Interviewer: The target is phosphoribosyl-dephospho-CoA transferase from Gammaproteobacteria: MTQPPVQVALQLSQQPWPWSWGITGSTGYALATGIPVIHADSDLDLLIRAPQPLSPDAFAAWQAQLSRALCRADTQVDTPEGGFALAEWLRDGKTLLKTRRGPRLVTDPWHREA

The starting nanobody, numbered sequentially along its chain, is: QVQLVESGGGLVQAGGSLRLSCTASGRTSSIAQVAWFRQAPGKEREFLATVNWSSGSTYYMDSVKGRFTISRDKGKNTVYLQMDSLKPEDTAVYYCTAYVRDGYIQLYWGQGTQVTVSS

Structure prediction before any mutation:
């Protein structure tokens, strides 16, 4: 039986996106191992690798599809400068970027400090 | 990145058998599992069975257990789905997918192979 987090991930995988992405957290563990640790109310944790700035329209389409999903889903975006929560950045125009030197409030997650 | 190509589909009479193949290329050492799905017209893709790439351990949905057998041949980078006692309701496009490790799990799909079971 396919649990909601897996169903959402499979639906995402059936369409093209302009970035590398994948599944993390408990859903990722279950898919990697075959061990059925996922429950119907489990959250889906997703990761986008974004080495360069990418289309805001594509990010919005991704988030809109997740807002219609059968389960709660969280997307982290990894940039060379750090990771951030996609929903926060799209909602607020700024986000807390998790960098090697600690969290930093930014409007452009790809901007390098000089 | 992994590419998958399905083959072995076709027309078969009810009660017959087919063997599907899914051949992987690219970074095949990173494959964690390979699964078979099918999609009948107007329906969503249905999970059927999976095989763990390294161990060969399998899992089947009850709807196909006893009729379908998944297996893999690592030397040929190929996963098989042996389908026996086929019924008209097994008519669908059959897809393989690979769950690939790259710091997280990425999913790759083949293009599908049509299976048609006539009465």
């Amino acid at each position: 039986m396919t649990q909601p987090p897996v169903q959402v991930a499979l639906q995402l995988s059936q369409q093209p996106w302009p970035w590398s992405w994948g599944i993390t957290g408990s859903t990722g563990y279950a898919l990697a191992t075959g061990i059925p640790v996922i429950h119907a109310d489990s959250d889906l944790d997703l990761l986008i690798r974004a080495p360069q700035p990418l289309s805001p329209d594509a990010f919005a389409a991704w988030q809109a599809q997740l807002s219609r999903a059968l389960c709660r889903a969280d997307t982290q975006v990894d940039t060379p400068e750090g990771g951030f929560a996609l929903a926060e950045w799209l909602r607020d125009g700024k986000t807390l970027l998790k960098t090697r030197r600690g969290p930093r409030l930014v409007t452009d997650p790809w901007h390098r400090e000089a | 990145q992994v590419q998958l190509v399905e083959s072995g589909g076709g027309l078969v009479q009810a009660g017959g058998s087919l063997r599907l193949s899914c051949t992987a290329s690219g970074r095949t050492s990173s494959i964690a599992q390979v699964a078979w799905f099918r999609q009948a017209p107007g329906k969503e893709r249905e999970f059927l069975a999976t095989v763990n790439w390294s161990s060969g351990s399998t899992y089947y949905m009850d709807s196909v257990k006893g009729r379908f057998t998944i297996s893999r041949d690592k030397g040929k980078n190929t996963v098989y789905l042996q389908m026996d006692s086929l019924k008209p309701e097994d008519t669908a496009v059959y897809y393989c997918t690979a769950y690939v490790r790259d710091g997280y799990i990425q999913l790759y799909w083949g293009q599908g192979t049509q299976v048609t079971v006539s009465s």

Designer: All structures and binding effects here are a model's predictions, not measurements.

Interviewer: In the binder's CDR3, D102 makes a salt bridge and a backbone hydrogen bond with target R49, while L107 rests against target S13 and I23. Does D102E/L107F loosen the hold?

Designer: Yes, the predicted hold is far looser, with no reliable placement on the target. Both side chains grow, and either could be responsible. The starting design remains our template, the best so far.

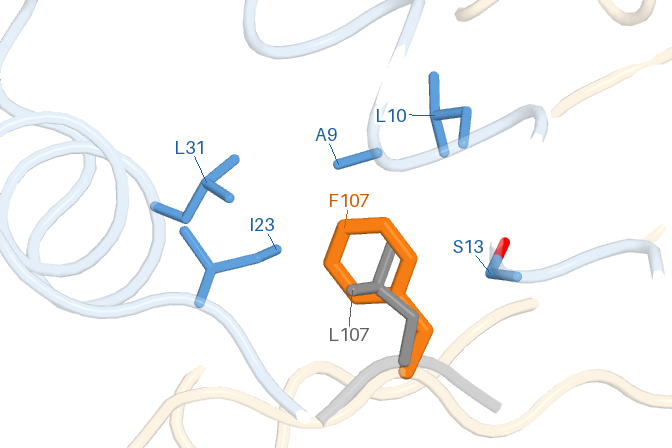
L107F near target S13 and I23, with the old side chain gray, the new one orange and the target blue. Throughout, dashed lines are the polar contacts of just the one model drawn; the text goes by what most predictions agree on, which may be fewer bonds.

Interviewer: N52 in CDR2 grazes target A32 and T33, and Y99 in CDR3 leans on target L31. Is N52V/Y99D a weaker binder?

Designer: Much weaker, the model predicts, and its position is uncertain. A charge beside greasy L31 may be costly, though the swaps aren't separated.

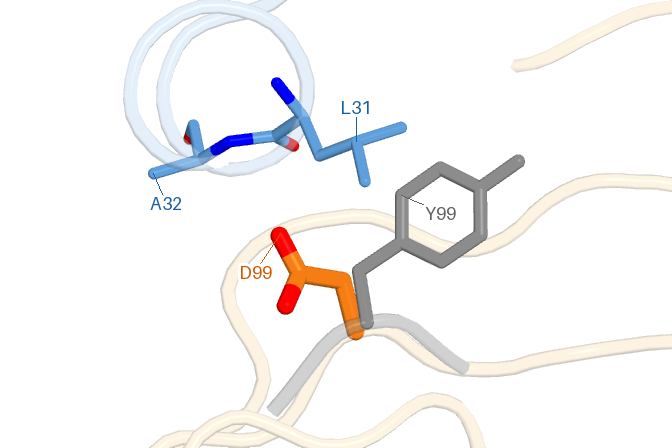
Y99D, overlaid on the template's pose, near target L31 and A32.

Interviewer: Y104 in CDR3 lies against target W21, G22, L47 and R49. With Y104L/L107F, does binding drop?

Designer: Yes, predicted binding drops sharply, leaving no dependable pose. L107F has now featured in two losses, but never alone.

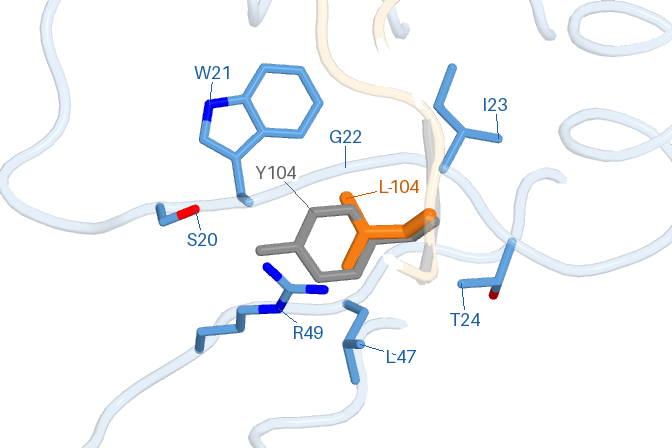
Y104L near target W21, G22, L47 and R49.

Interviewer: Does D102E alone, at the salt bridge to target R49, reduce the hold?

Designer: Yes, greatly, in the prediction, and no convincing complex forms. Glutamate keeps the charge but adds a carbon, so reach probably matters.

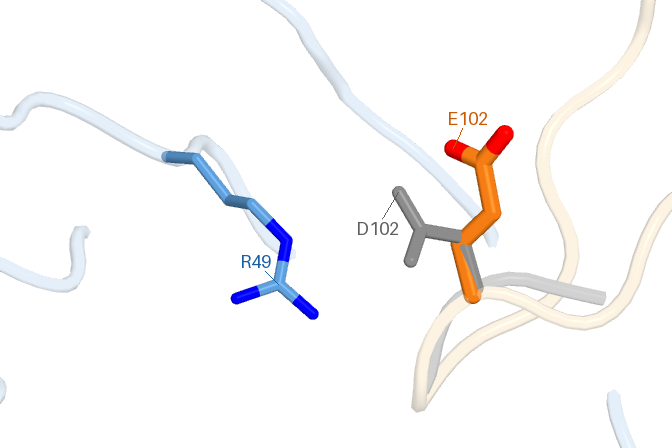
D102E beside target R49.

Interviewer: Does Y99N, replacing the ring against target L31, weaken the binder?

Designer: It is predicted to be far weaker, without a trustworthy pose. A small polar amide presumably covers leucine poorly.

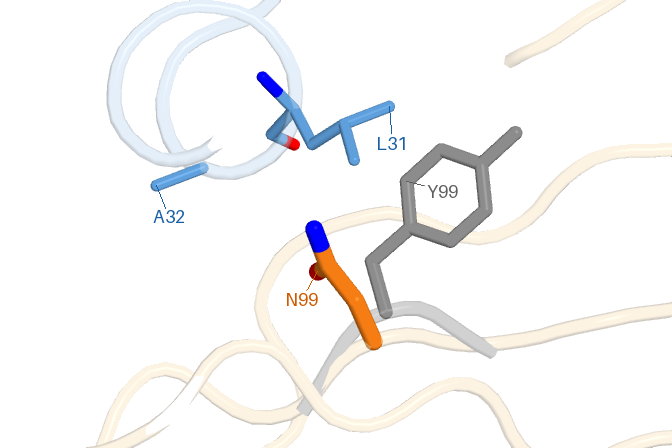
Y99N, overlaid on the template's pose, near target L31 and A32.

Interviewer: Take D102Q, again opposite target R49. Does binding fall?

Designer: Yes, modelled binding falls, and Q102 makes no lasting contact. Neutral glutamine cannot form the salt bridge. Yet it suffers less than glutamate, so charge isn't the whole explanation.

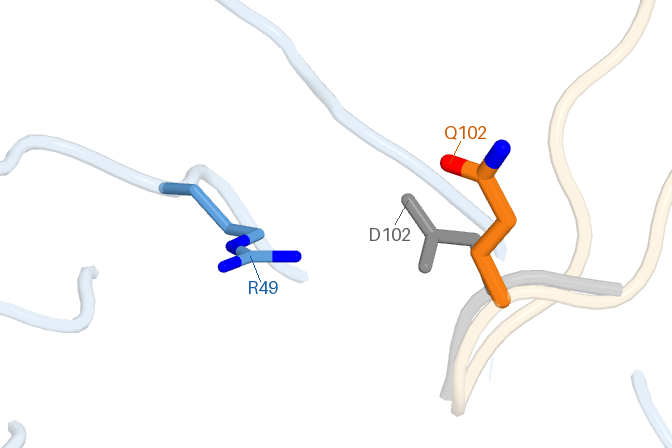
D102Q beside target R49.

Interviewer: The binder's A32, in CDR1, touches the target's own A32. Does A32L/Y104W, which also changes the ring by target W21, loosen the grip?

Designer: Yes, the computed grip is far looser and the placement unreliable. Added bulk could crowd either site.

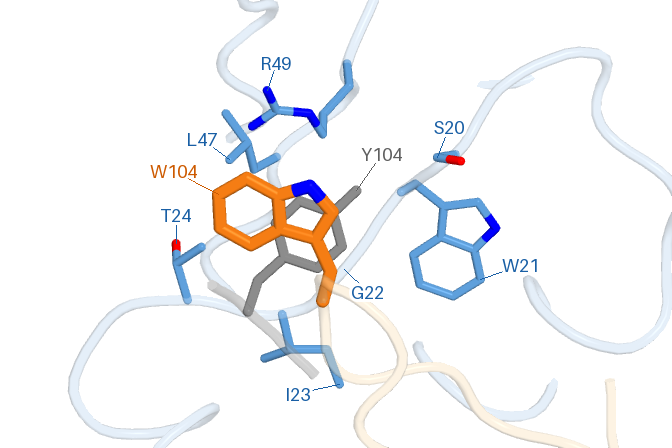
Y104W near target W21, G22, L47 and R49.

Interviewer: Y104V/L107K changes the residues against target L47 and I23, respectively. Is it weaker?

Designer: Far weaker, by prediction, with no settled pose. Valine offers less surface, and lysine brings charge to a largely nonpolar spot. Either might hurt.

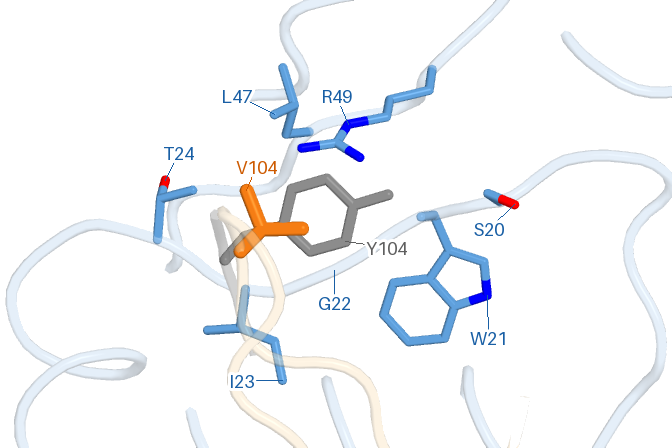
Y104V, overlaid on the template's pose, near target W21, G22, L47 and R49.

Interviewer: Y99L/Y104E replaces the tyrosines on target L31 and around target W21. Does binding decline?

Designer: Yes, expected binding plunges, and the pose is uncertain. Glutamate might seem a partner for target R49, but this pair shows no benefit.

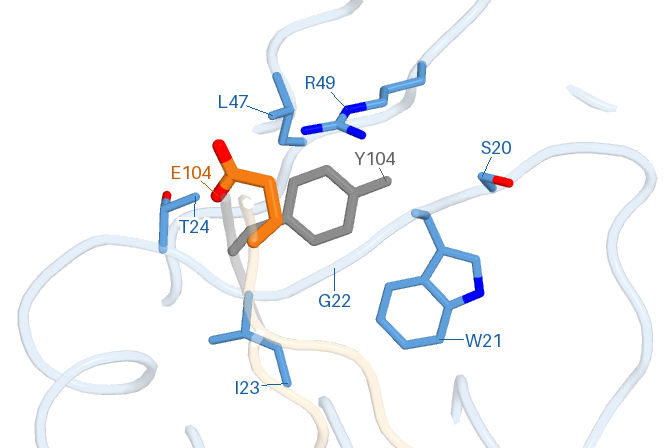
Y104E, overlaid on the template's pose, near target W21, G22, L47 and R49.

Interviewer: Does Y104N alone, on that patch around target W21 and L47, reduce the hold?

Designer: Yes, the modelled hold is greatly reduced, with no credible pose. Asparagine is probably too polar to replace the ring's packing.

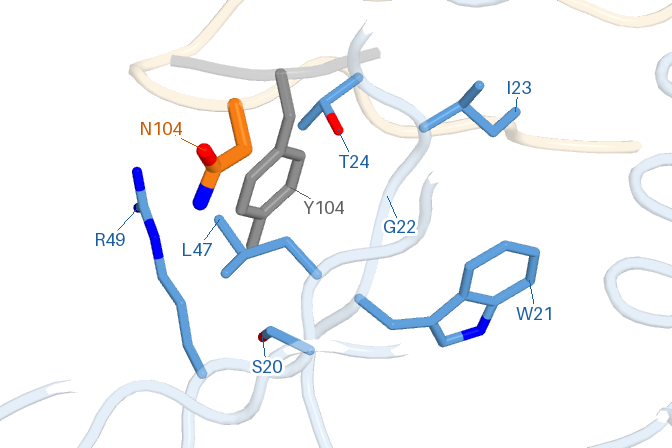
Y104N, overlaid on the template's pose, near target W21, G22, L47 and R49.

Interviewer: Q106 in CDR3 only brushes target S20, W21 and G22. Does Q106L make a weaker binder?

Designer: Yes, a much weaker one in the model, which cannot place it reliably. Such light contacts don't explain so large a loss.

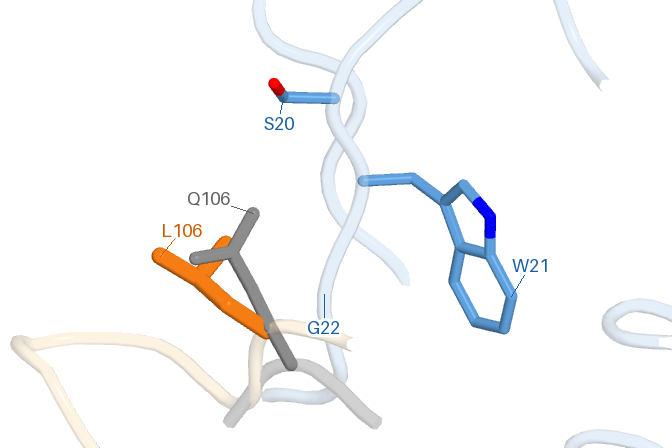
Q106L near target S20, W21 and G22.

Interviewer: Consider A32F, where the binder's alanine meets target A32. Does binding drop?

Designer: Yes, predicted binding drops steeply, without a dependable pose. There is probably too little room for a ring.

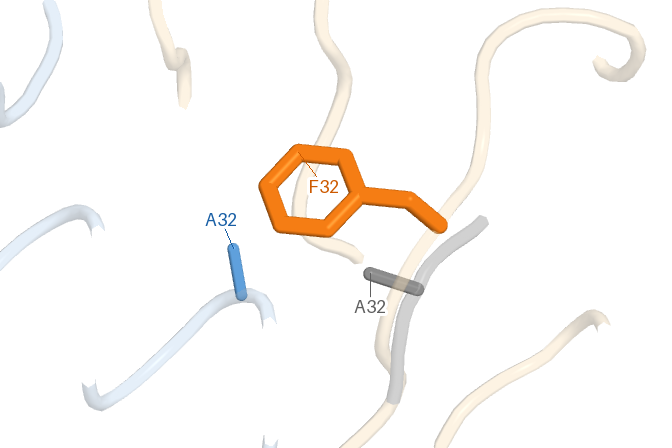
Binder swap A32F beside target A32.

Interviewer: Does N52L, at the glancing contact with target A32 and T33, loosen the hold?

Designer: No, the predicted hold becomes firmer. L52 settles against target T33 and G34, where its nonpolar side chain probably fits more snugly than the amide. This design becomes the template.

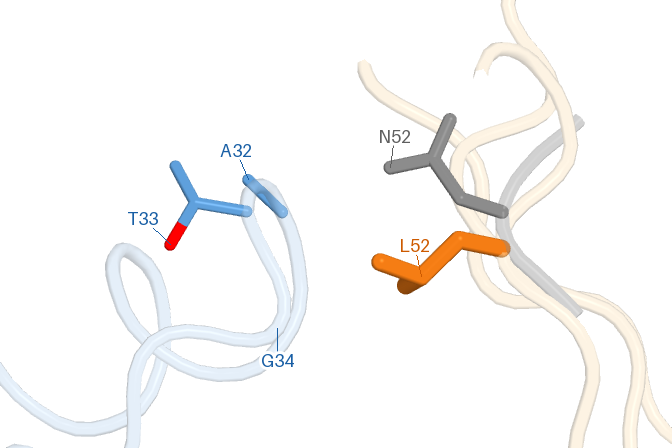
N52L near target A32, T33 and G34.

Interviewer: On that template, does Y104P, replacing the ring against target W21, G22, L47 and R49, weaken binding?

Designer: Yes, the model expects far weaker binding and finds no convincing pose. Proline removes the ring and constrains the backbone, which this template apparently tolerates poorly.

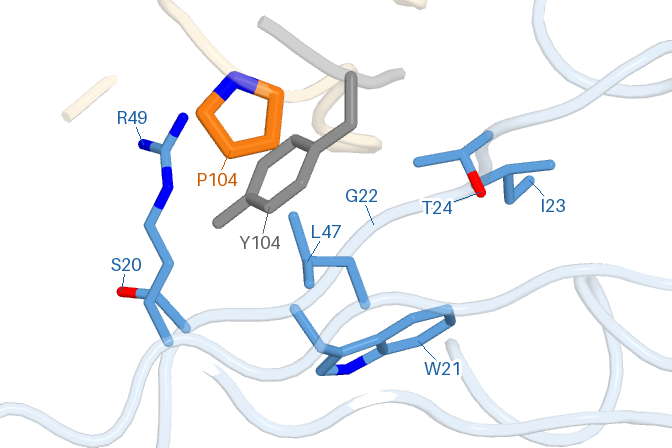
Y104P, overlaid on the template's pose, near target W21, G22, L47 and R49.

Interviewer: Q33 in CDR1 hydrogen-bonds to the backbone of target L31. With Q33N, does binding fall?

Designer: Yes, computed binding falls a long way, and the placement is uncertain. One carbon shorter, asparagine may not reach that backbone.

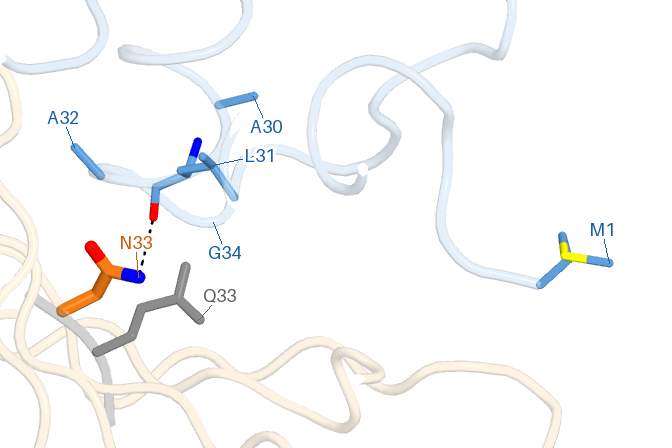
Q33N near target A30, L31 and A32.

Interviewer: Does Q33R, at the same bond to target L31, reduce the hold?

Designer: No, the modelled hold tightens. R33 hydrogen-bonds to the backbones of target A30 and L31 and lies against L31. Its length and multiple donors probably suit the carbonyls near this helix's end. Binder I105 loses contact with target L31, and binder W109 its packing against target S13, but the template now carries N52L/Q33R.

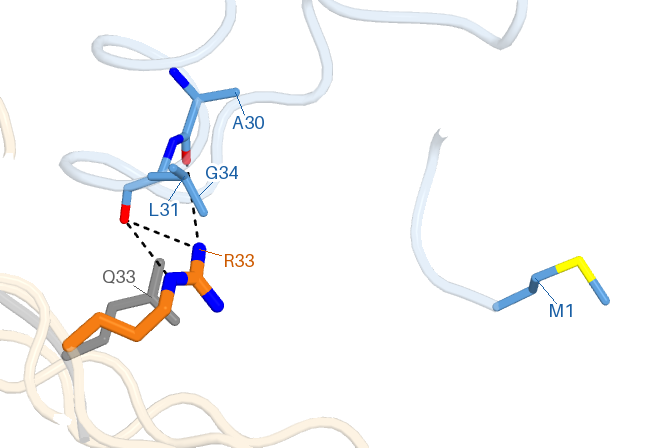
Q33R near target A30, L31 and G34.

Interviewer: Y99 leans on target L31, while Y104 covers its usual patch and now hydrogen-bonds to target R49. Is Y99F/Y104P weaker?

Designer: Not weaker; it is predicted to be stronger, and becomes the template. F99 touches target M1 as well as L31. P104 keeps target G22, L47 and R49 but gives up W21 and the hydrogen bond. Elsewhere, binder F37 reaches target M1, binder R101 bonds to target A32's backbone, and binder Q106 bonds to target S20, while binder I105 stops packing against target I23.

Dropping the hydroxyl may suit the nonpolar M1, and proline may reshape the loop. Since Y104P alone lost badly before, its effect seems to depend on Y99F, Q33R or both. Neither new swap can take sole credit.

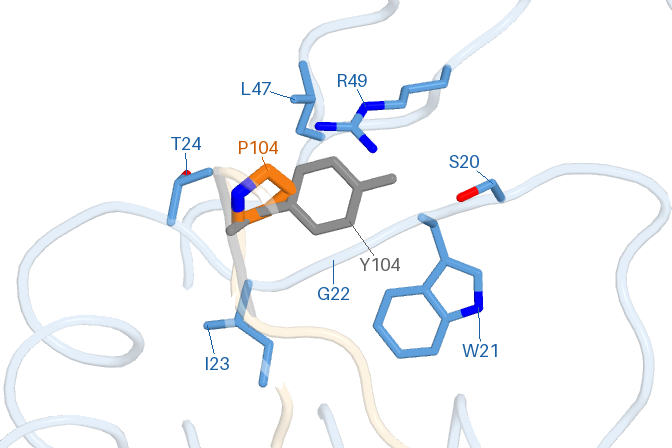
Y104P near target G22, L47 and R49.

Interviewer: F99 touches target M1 and L31, and R101 in CDR3 bonds to target A32's backbone. With F99W/R101Y, does binding drop?

Designer: Yes, predicted binding drops sharply. W99 adds contact with target L10, but Y101 merely grazes target A32. The lost hydrogen bond or tryptophan's bulk could be responsible.

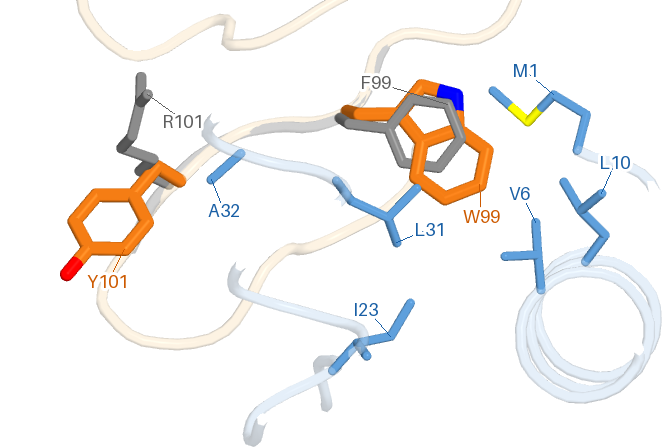
F99W/R101Y near target M1, L10, L31 and A32.

Interviewer: F99Y/D102N changes the ring on target M1 and L31 and the acid paired with target R49. Does the hold loosen?

Designer: Yes, the computed hold is far looser. N102 keeps the backbone hydrogen bond but loses the salt bridge. Y99 and binder F37 both lose target M1, and binder R101 loses its bond to target A32. The missing charge and the restored hydroxyl may each contribute.

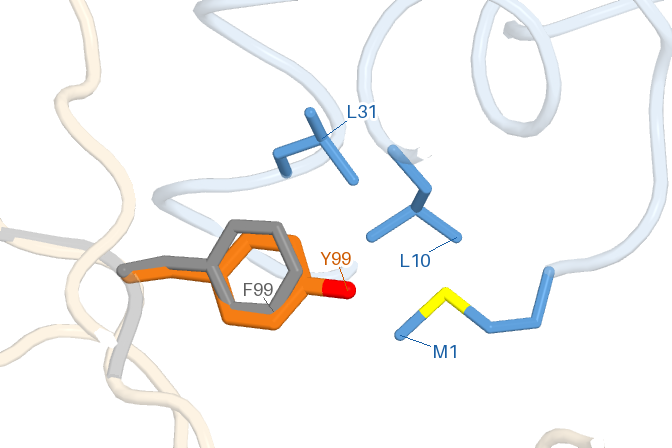
F99Y near target M1, L10 and L31.

Interviewer: Which design is best overall?

Designer: Q33R/N52L/Y99F/Y104P, predicted to bind far better than the start, with a confidently modelled interface. Its sequence is: QVQLVESGGGLVQAGGSLRLSCTASGRTSSIARVAWFRQAPGKEREFLATVLWSSGSTYYMDSVKGRFTISRDKGKNTVYLQMDSLKPEDTAVYYCTAFVRDGPIQLYWGQGTQVTVSS

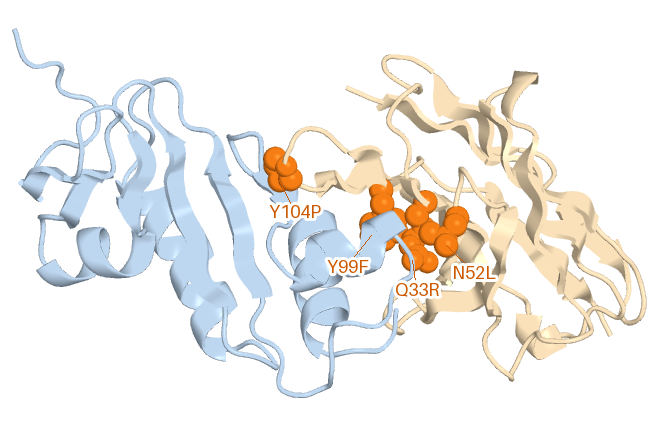
The final complex, with the target pale blue, the binder pale orange and the changed side chains as orange spheres.

Interviewer: What does this target want from a binder?

Designer: The predictions favor aspartate at binder position 102, paired with target R49, and a long hydrogen-bond donor, arginine, at 33 for the backbone of target A30 and L31. They favor nonpolar packing from L52 on target T33 and G34, and from F99 on target M1 and L31. Position 104 suits tyrosine in the earlier templates, and proline only in the design with R33 and F99.

The best design also keeps binder I105's backbone bond to target I23, binder L107 and W109 against the helix bearing target L10 and S13, and the polar bonds of binder R101 and Q106. The predictions argue against bulk at binder position 32, a shorter side chain at 33, small polar residues at 99 or 104, leucine at 106, and lengthening or neutralizing D102.